Biochemist: The target is acyl-CoA thioester hydrolase from Alicyclobacillus: MEGFRFHYDIRVRWPEVDGQLIVYNANYLMYLDLAFQQFFRHELKLYGEIPTTVLAKSTLQYHKSARFEDELSIWVRTNRIGNTSIVLDFAITRQEELIFEAQSIYVHVDEAGTPCPVPEHWRTALMSYEQGDAV

The starting minibinder is: SVDLEAMTPDELVAFAQRLVEQVKASGDSEVKRRKLALLRRTFQQLKRLGAVPSDDLEEAAAQFLKLQDEFDASQ

This is the structural model for those sequences.
Amino acid sequence: MEGFRFHYDIRVRWPEVDGQLIVYNANYLMYLDLAFQQFFRHELKLYGEIPTTVLAKSTLQYHKSARFEDELSIWVRTNRIGNTSIVLDFAITRQEELIFEAQSIYVHVDEAGTPCPVPEHWRTALMSYEQGDAV
Amino acid sequence: SVDLEAMTPDELVAFAQRLVEQVKASGDSEVKRRKLALLRRTFQQLKRLGAVPSDDLEEAAAQFLKLQDEFDASQ
Repeated sequence: MEGFRFHYDIRVRWPEVDGQLIVYNANYLMYLDLAFQQFFRHELKLYGEIPTTVLAKSTLQYHKSARFEDELSIWVRTNRIGNTSIVLDFAITRQEELIFEAQSIYVHVDEAGTPCPVPEHWRTALMSYEQGDAV
Repeated sequence: SVDLEAMTPDELVAFAQRLVEQVKASGDSEVKRRKLALLRRTFQQLKRLGAVPSDDLEEAAAQFLKLQDEFDASQ
């Protein structure tokens, strides 16, 4: 997908679809979370402690329905990083056809759930990745 | 005349498998249309019952979608 370096592939399974065999709209958020975790933990190698983030906002655009047994690619990139926030862009393709896109704002929080600055090593990894640097 | 609500999940899966074979065997587009509609209702009932997925269920569902696509393309 143009403008993205990373994707995670899934196949739509039976629990994810409704009686018309299409993916429930809310389950797309689960797909985004899976791809976010794969991006952070495995592609950026920030694996270890689970990132302490909370989802503050998502904007979702549904273009076409995904069906049972569809093979989907979930693309992730960093849009921007604020003081306490990370903004990620997502796109989902089926055989190169764009079917869904989203933008999510995650906030880094401490143990009490209070927003706090994004760790410097996260900021470095995210920014370096979008600049084409090797991990 | 078929009462899907009286069937167990296992009976519904077996029924779906038979319908898939009947659609494959038919040369009549109106018969195909009716059986594909019944297949769709059968999977809707399986979802309403919270049926646990099995290889047979998933294969029948995949075959239904393939047959539906082929039928739609022929119209």

All structures and outcomes here come from computation, not measurement.

The binder's E58, on helix 3, forms a salt bridge with target R13 and rests against target F68. Which direction does binding move with E58D?

Structural biologist: Downward, by prediction. D58 keeps the contact with F68 but loses the salt bridge, probably because aspartate holds the same charge on too short a side chain. The starting design remains the reference, the best design so far, on which each candidate is built.

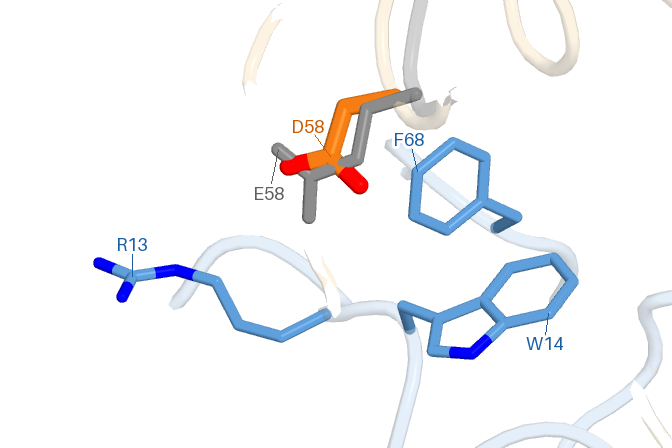
E58D, with the old side chain gray, the new one orange, and target R13, W14 and F68 blue. Here and below, any dashes link polar atoms that lie close in one sampled model; the discussion ignores those that don't recur across predictions.

Biochemist: Further along helix 3, binder D69 pairs with target R67. Is the D69R variant worth synthesizing if my goal is tighter binding?

Structural biologist: No, it is predicted to bind far worse, and no reliable bound arrangement emerges. Reversing the charge likely turns an attraction into repulsion between two arginines.

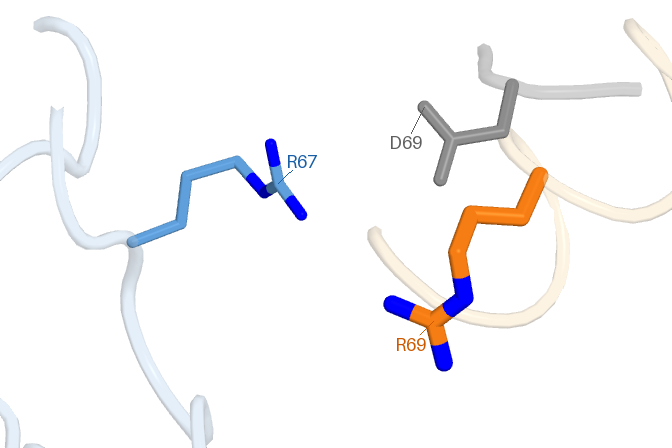
D69R on the binder, shown with target R67.

Biochemist: Binder K47, on helix 2, hydrogen-bonds to the backbone of target W14 and V17 and lies against W14, D18 and G19. Suppose K47L were present. Would this become a poorer binder?

Structural biologist: Yes, a far poorer one in the predictions, with no convincing placement on the target. Leucine's side chain cannot donate hydrogen bonds, so the edit probably removes an anchor to the target's backbone.

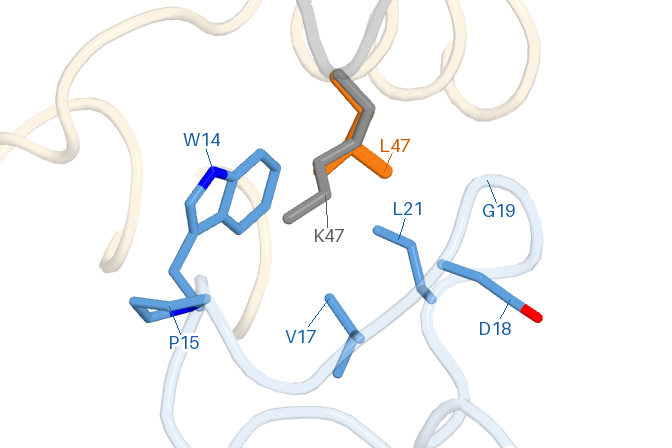
K47L amid target W14, V17, D18 and G19.

Biochemist: Binder A61, on helix 3, touches target F68. Which direction does the affinity move with A61L?

Structural biologist: Upward, as modelled. L61 reaches both W14 and F68 on the target, and likely fills hydrophobic space that alanine leaves open. Elsewhere, binder Q44 shifts from target G19 to L21, while binder F64 and L65 ease away from L21. This candidate becomes the reference.

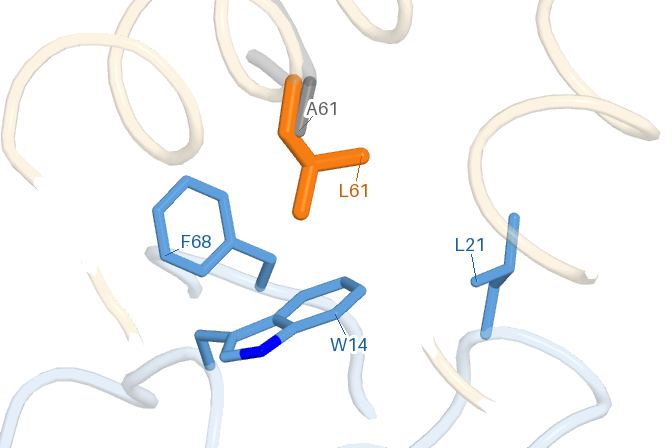
A61L with target W14, L21 and F68.

Biochemist: Binder F64, also on helix 3, now only grazes target L21. Which way does binding move with F64E?

Structural biologist: Sharply downward in the predictions, which give no dependable complex. So faint a contact doesn't explain that. Perhaps the ring supports the binder's own fold, or a charge is unwelcome beside this nonpolar patch.

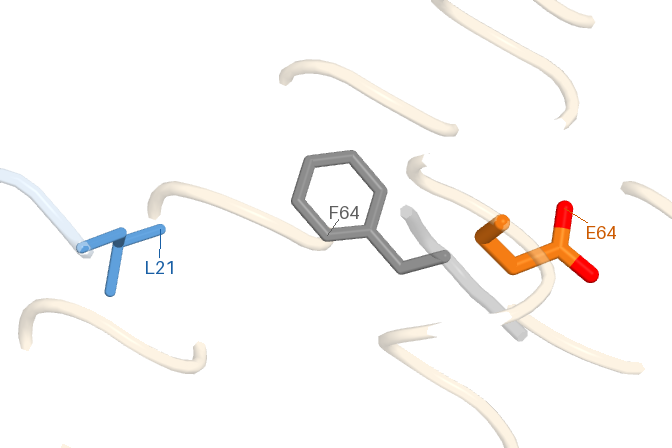
F64E, laid onto the reference's pose, near target L21.

Biochemist: Binder L61 sits against target W14 and F68. Is L61M worth making for tighter binding?

Structural biologist: No, it is expected to bind worse. M61 touches both rings and adds target L21, so the contacts alone don't account for the drop. Branched leucine may fill the space more snugly than either flexible methionine or small alanine.

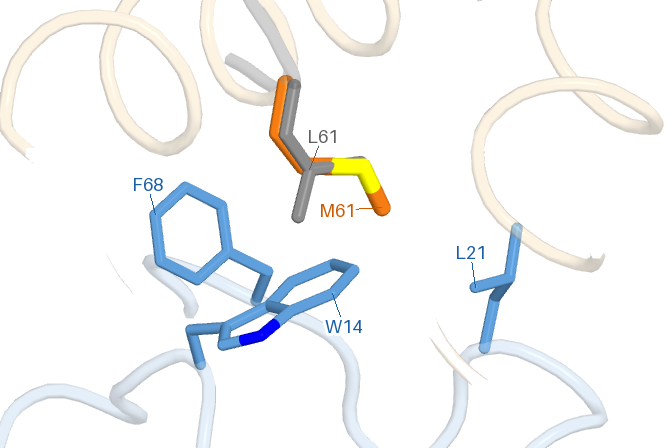
L61M alongside target W14, L21 and F68.

Biochemist: Binder K24, on helix 1, has no lasting contact with the target. Suppose K24A were present. Would the binder be poorer?

Structural biologist: No, it is predicted to be about as good as before. Alanine makes no lasting contact either, presumably because the position lies outside the interface. The edit isn't carried forward.

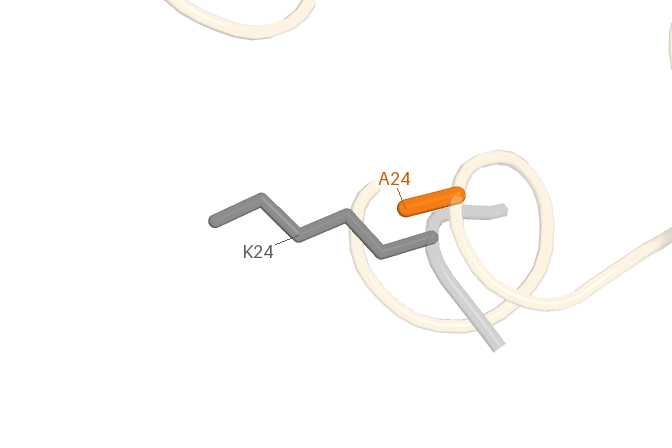
K24A, with no target residue close enough to draw.

Biochemist: Binder P9, in the same helix, also lacks a consistent partner on the target. Where does the affinity go with P9I?

Structural biologist: Nowhere; the computed affinity stays about level. I9 finds no partner, and a hydrophobic side chain seems to add little when it has no target surface to cover. The reference keeps P9.

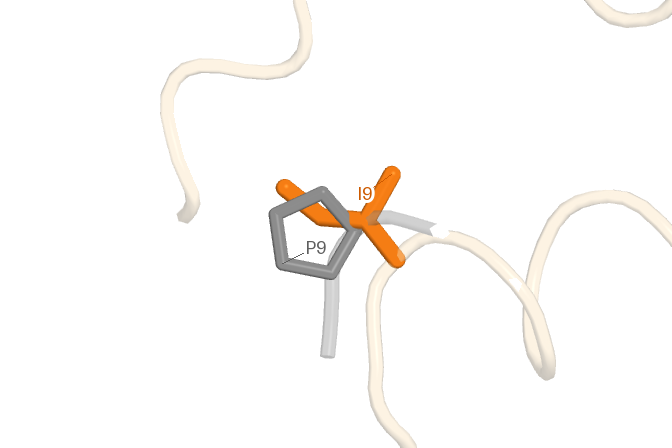
P9I, with no target residue in drawing range.

Biochemist: In the reference, binder F43 on helix 2 leans on target L21. Which direction does binding move with F43Q?

Structural biologist: Steeply downward, by prediction. Q43 hydrogen-bonds to target W14 and the G19 backbone, and touches G19 and L21. Binder E58 gains contacts with W14, and binder A62 with target E69. However, binder A51 loses its backbone hydrogen bond to W14, binder P53 leaves that residue too, and binder Q44 leaves L21. The new polar bonds apparently cannot make up for the missing ring and the disturbed packing.

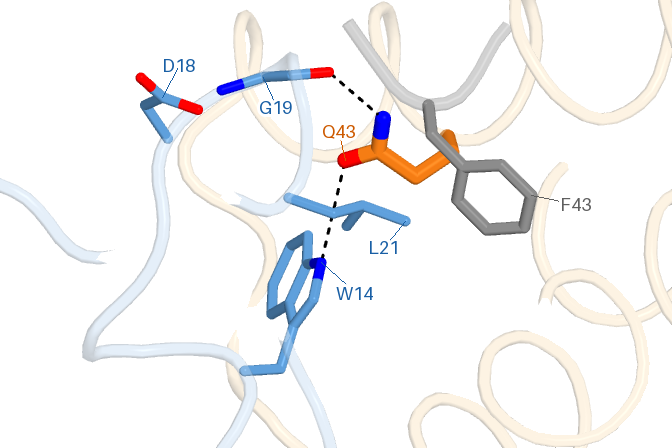
F43Q with target W14, D18, G19 and L21.

Biochemist: Next door, binder Q44 also contacts target L21. Is Q44L worth synthesizing to tighten binding?

Structural biologist: No, the modelled binding is weaker. L44 lies against target G19 instead, while binder E58 picks up target W14 and binder L61 picks up L21. This target loop may suit a polar amide, which can engage its backbone, better than a pure hydrocarbon.

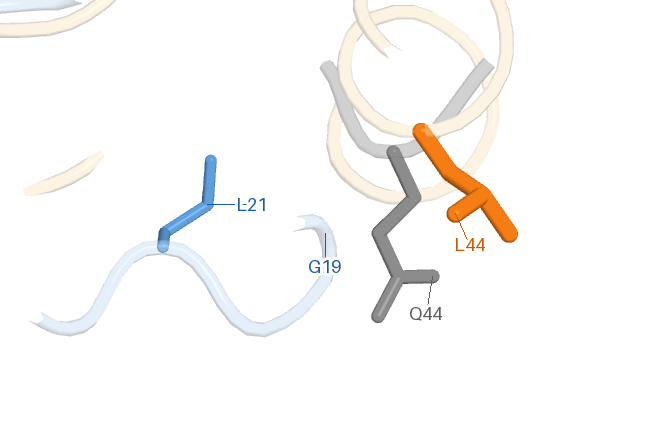
Q44L beside target G19 and L21.

Biochemist: Binder K47 still bonds to the backbone of target W14 and V17, touching both along with D18 and G19. Suppose K47P were present. Would that make a poorer binder?

Structural biologist: Yes, a much poorer one is predicted, without a trustworthy docked position. Like leucine, proline lacks the amino group that likely anchors this spot, and it may also distort helix 2.

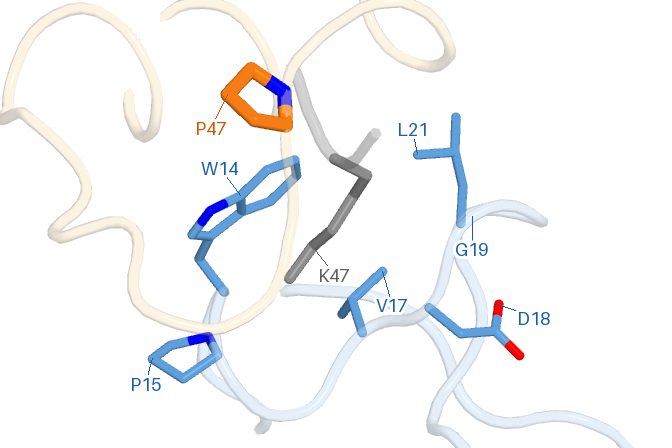
K47P among target W14, V17, D18 and G19.

Biochemist: Binder P53, in the loop before helix 3, rests on target W14. Which direction does the affinity move with P53M?

Structural biologist: Downward, as computed. M53 touches target W14 and F68, but binder L46 loses W14 and binder K47 loses its packing against target V17. Binder E58 also gives up target R13 and sits near the like-charged target E69. Proline's rigidity probably helps keep these neighbors aligned.

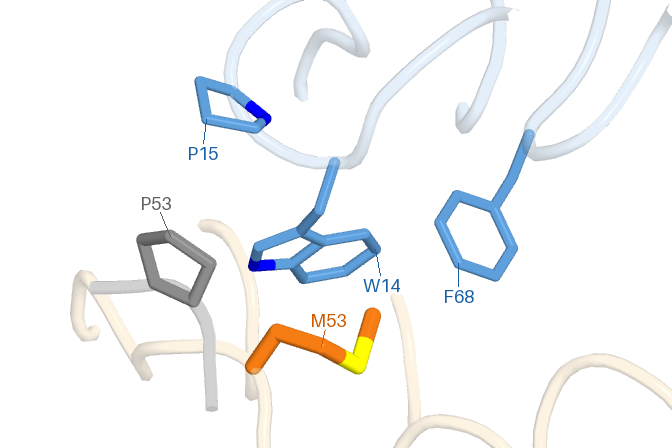
P53M near target W14, P15 and F68.

Biochemist: In the reference, binder E58 still bridges to target R13 and touches F68. Which way does binding go with E58A?

Structural biologist: Downward, according to the predictions. A58 retains F68 but cannot form the salt bridge, and binder L46 slips off target W14. Together with E58D, this suggests that both glutamate's length and its charge help here.

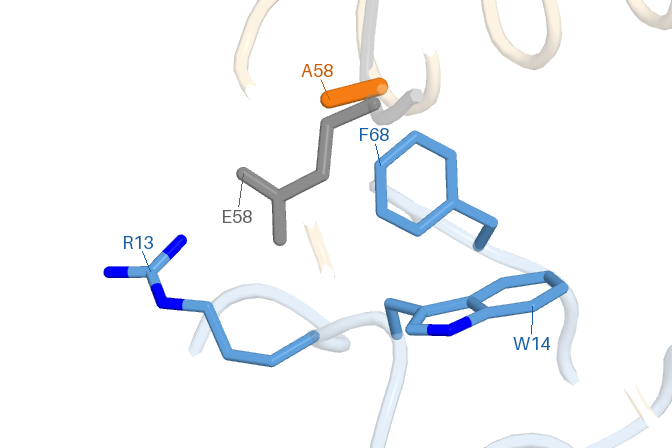
E58A with target R13, W14 and F68.

Biochemist: Binder L65, on helix 3, lies against target R67 and F68. Is L65R worth synthesizing for a tighter hold?

Structural biologist: No, it is predicted to bind worse. R65 still touches R67 but loses F68, and it brings two positive charges together. Those changes likely outweigh the contacts that binder E58 gains with target W14.

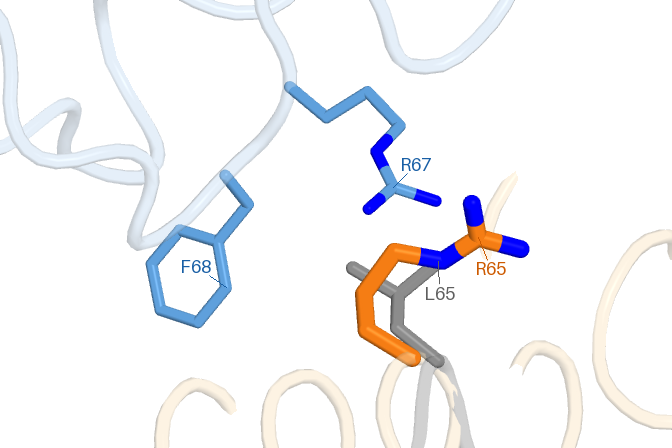
L65R next to target R67 and F68.

Biochemist: Back at binder F43, which contacts target L21, suppose F43L were present. Would the binder become poorer?

Structural biologist: Yes, a poorer one as modelled. L43 keeps L21, yet binder L46 loses target W14, binder E58 loses its bridge to target R13, and binder L65 loses target F68. Leucine costs less than glutamine, which suggests that hydrophobicity helps and that the full ring better supports the surrounding interface.

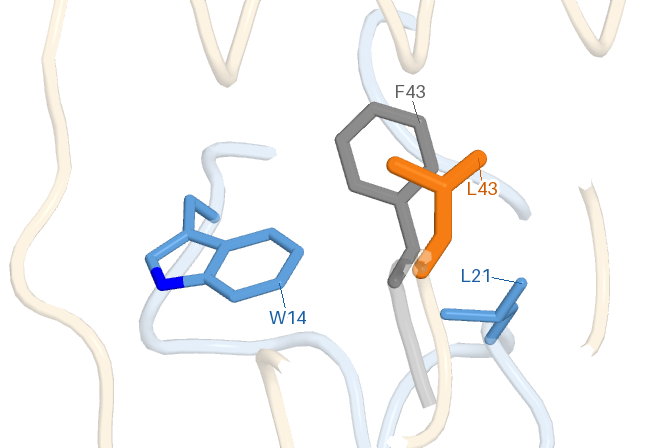
F43L with target W14 and L21.

Biochemist: Binder A62, on helix 3, only brushes target F68 and E69. Which direction does the affinity move with A62R?

Structural biologist: Upward, by prediction. R62 lies along target E69 and forms a salt bridge with it, likely because arginine brings both the reach and the opposite charge. The candidate improves even though the bridge from binder E58 to target R13 disappears, and it becomes the reference.

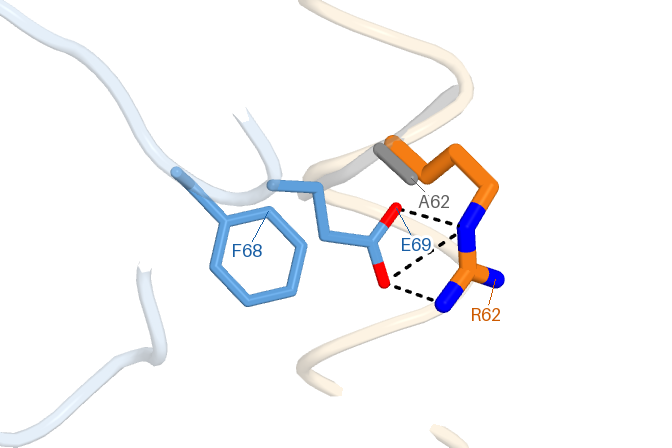
A62R beside target F68 and E69.

Biochemist: Binder D55, early in helix 3, makes no persistent target contact. Which direction does binding move with D55P?

Structural biologist: Nowhere; predicted binding stays roughly flat. P55 doesn't engage the target either, and proline is often tolerated at the start of a helix, which may apply here. The reference keeps D55.

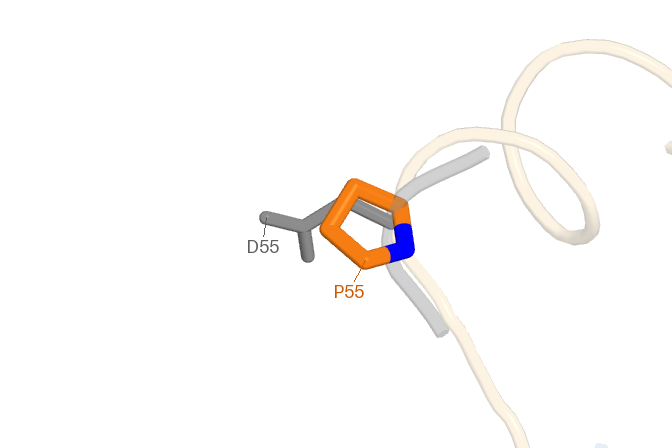
D55P, with no target residue near enough to show.

Biochemist: Which design comes out best overall?

Structural biologist: The one carrying A61L and A62R. It is predicted to bind far better than the start, with a confidently modelled interface: SVDLEAMTPDELVAFAQRLVEQVKASGDSEVKRRKLALLRRTFQQLKRLGAVPSDDLEEALRQFLKLQDEFDASQ

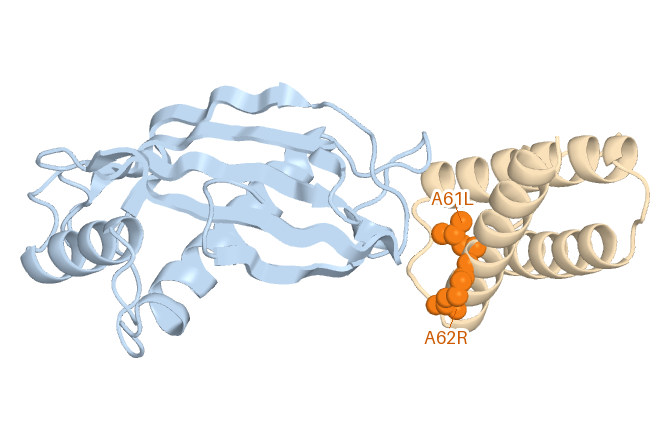
The whole final complex, with the target pale blue, the binder pale orange, and the A61L and A62R side chains as orange spheres.

Biochemist: What does this target want from a binder?

Structural biologist: The predictions favor well-fitted hydrophobic cover for target W14, F68 and L21. On the binder, that means leucine at 61 spanning both rings, phenylalanine at 43 against L21, leucine at 65 against F68, and L46, P53 and L57 around W14.

They also favor specific polar partners. Lysine at binder position 47 bonds to the backbone of target W14 and V17, and in the final model binder R40 and Q44 bond to the backbone of target Q20 and G19, respectively. Binder R62 complements target E69, and binder D69 complements target R67. Glutamate is preferred over aspartate or alanine at binder position 58, although its salt bridge is absent from the final design.

The predictions argue against placing positive charge near target R67, removing the binder's K47 anchor, swapping its L61 or P53 for methionine, or making its F43 or F64 polar, even though F64 hardly meets the target. Extra contacts alone are a poor guide, since a side chain seems to help only when its shape and charge suit the site.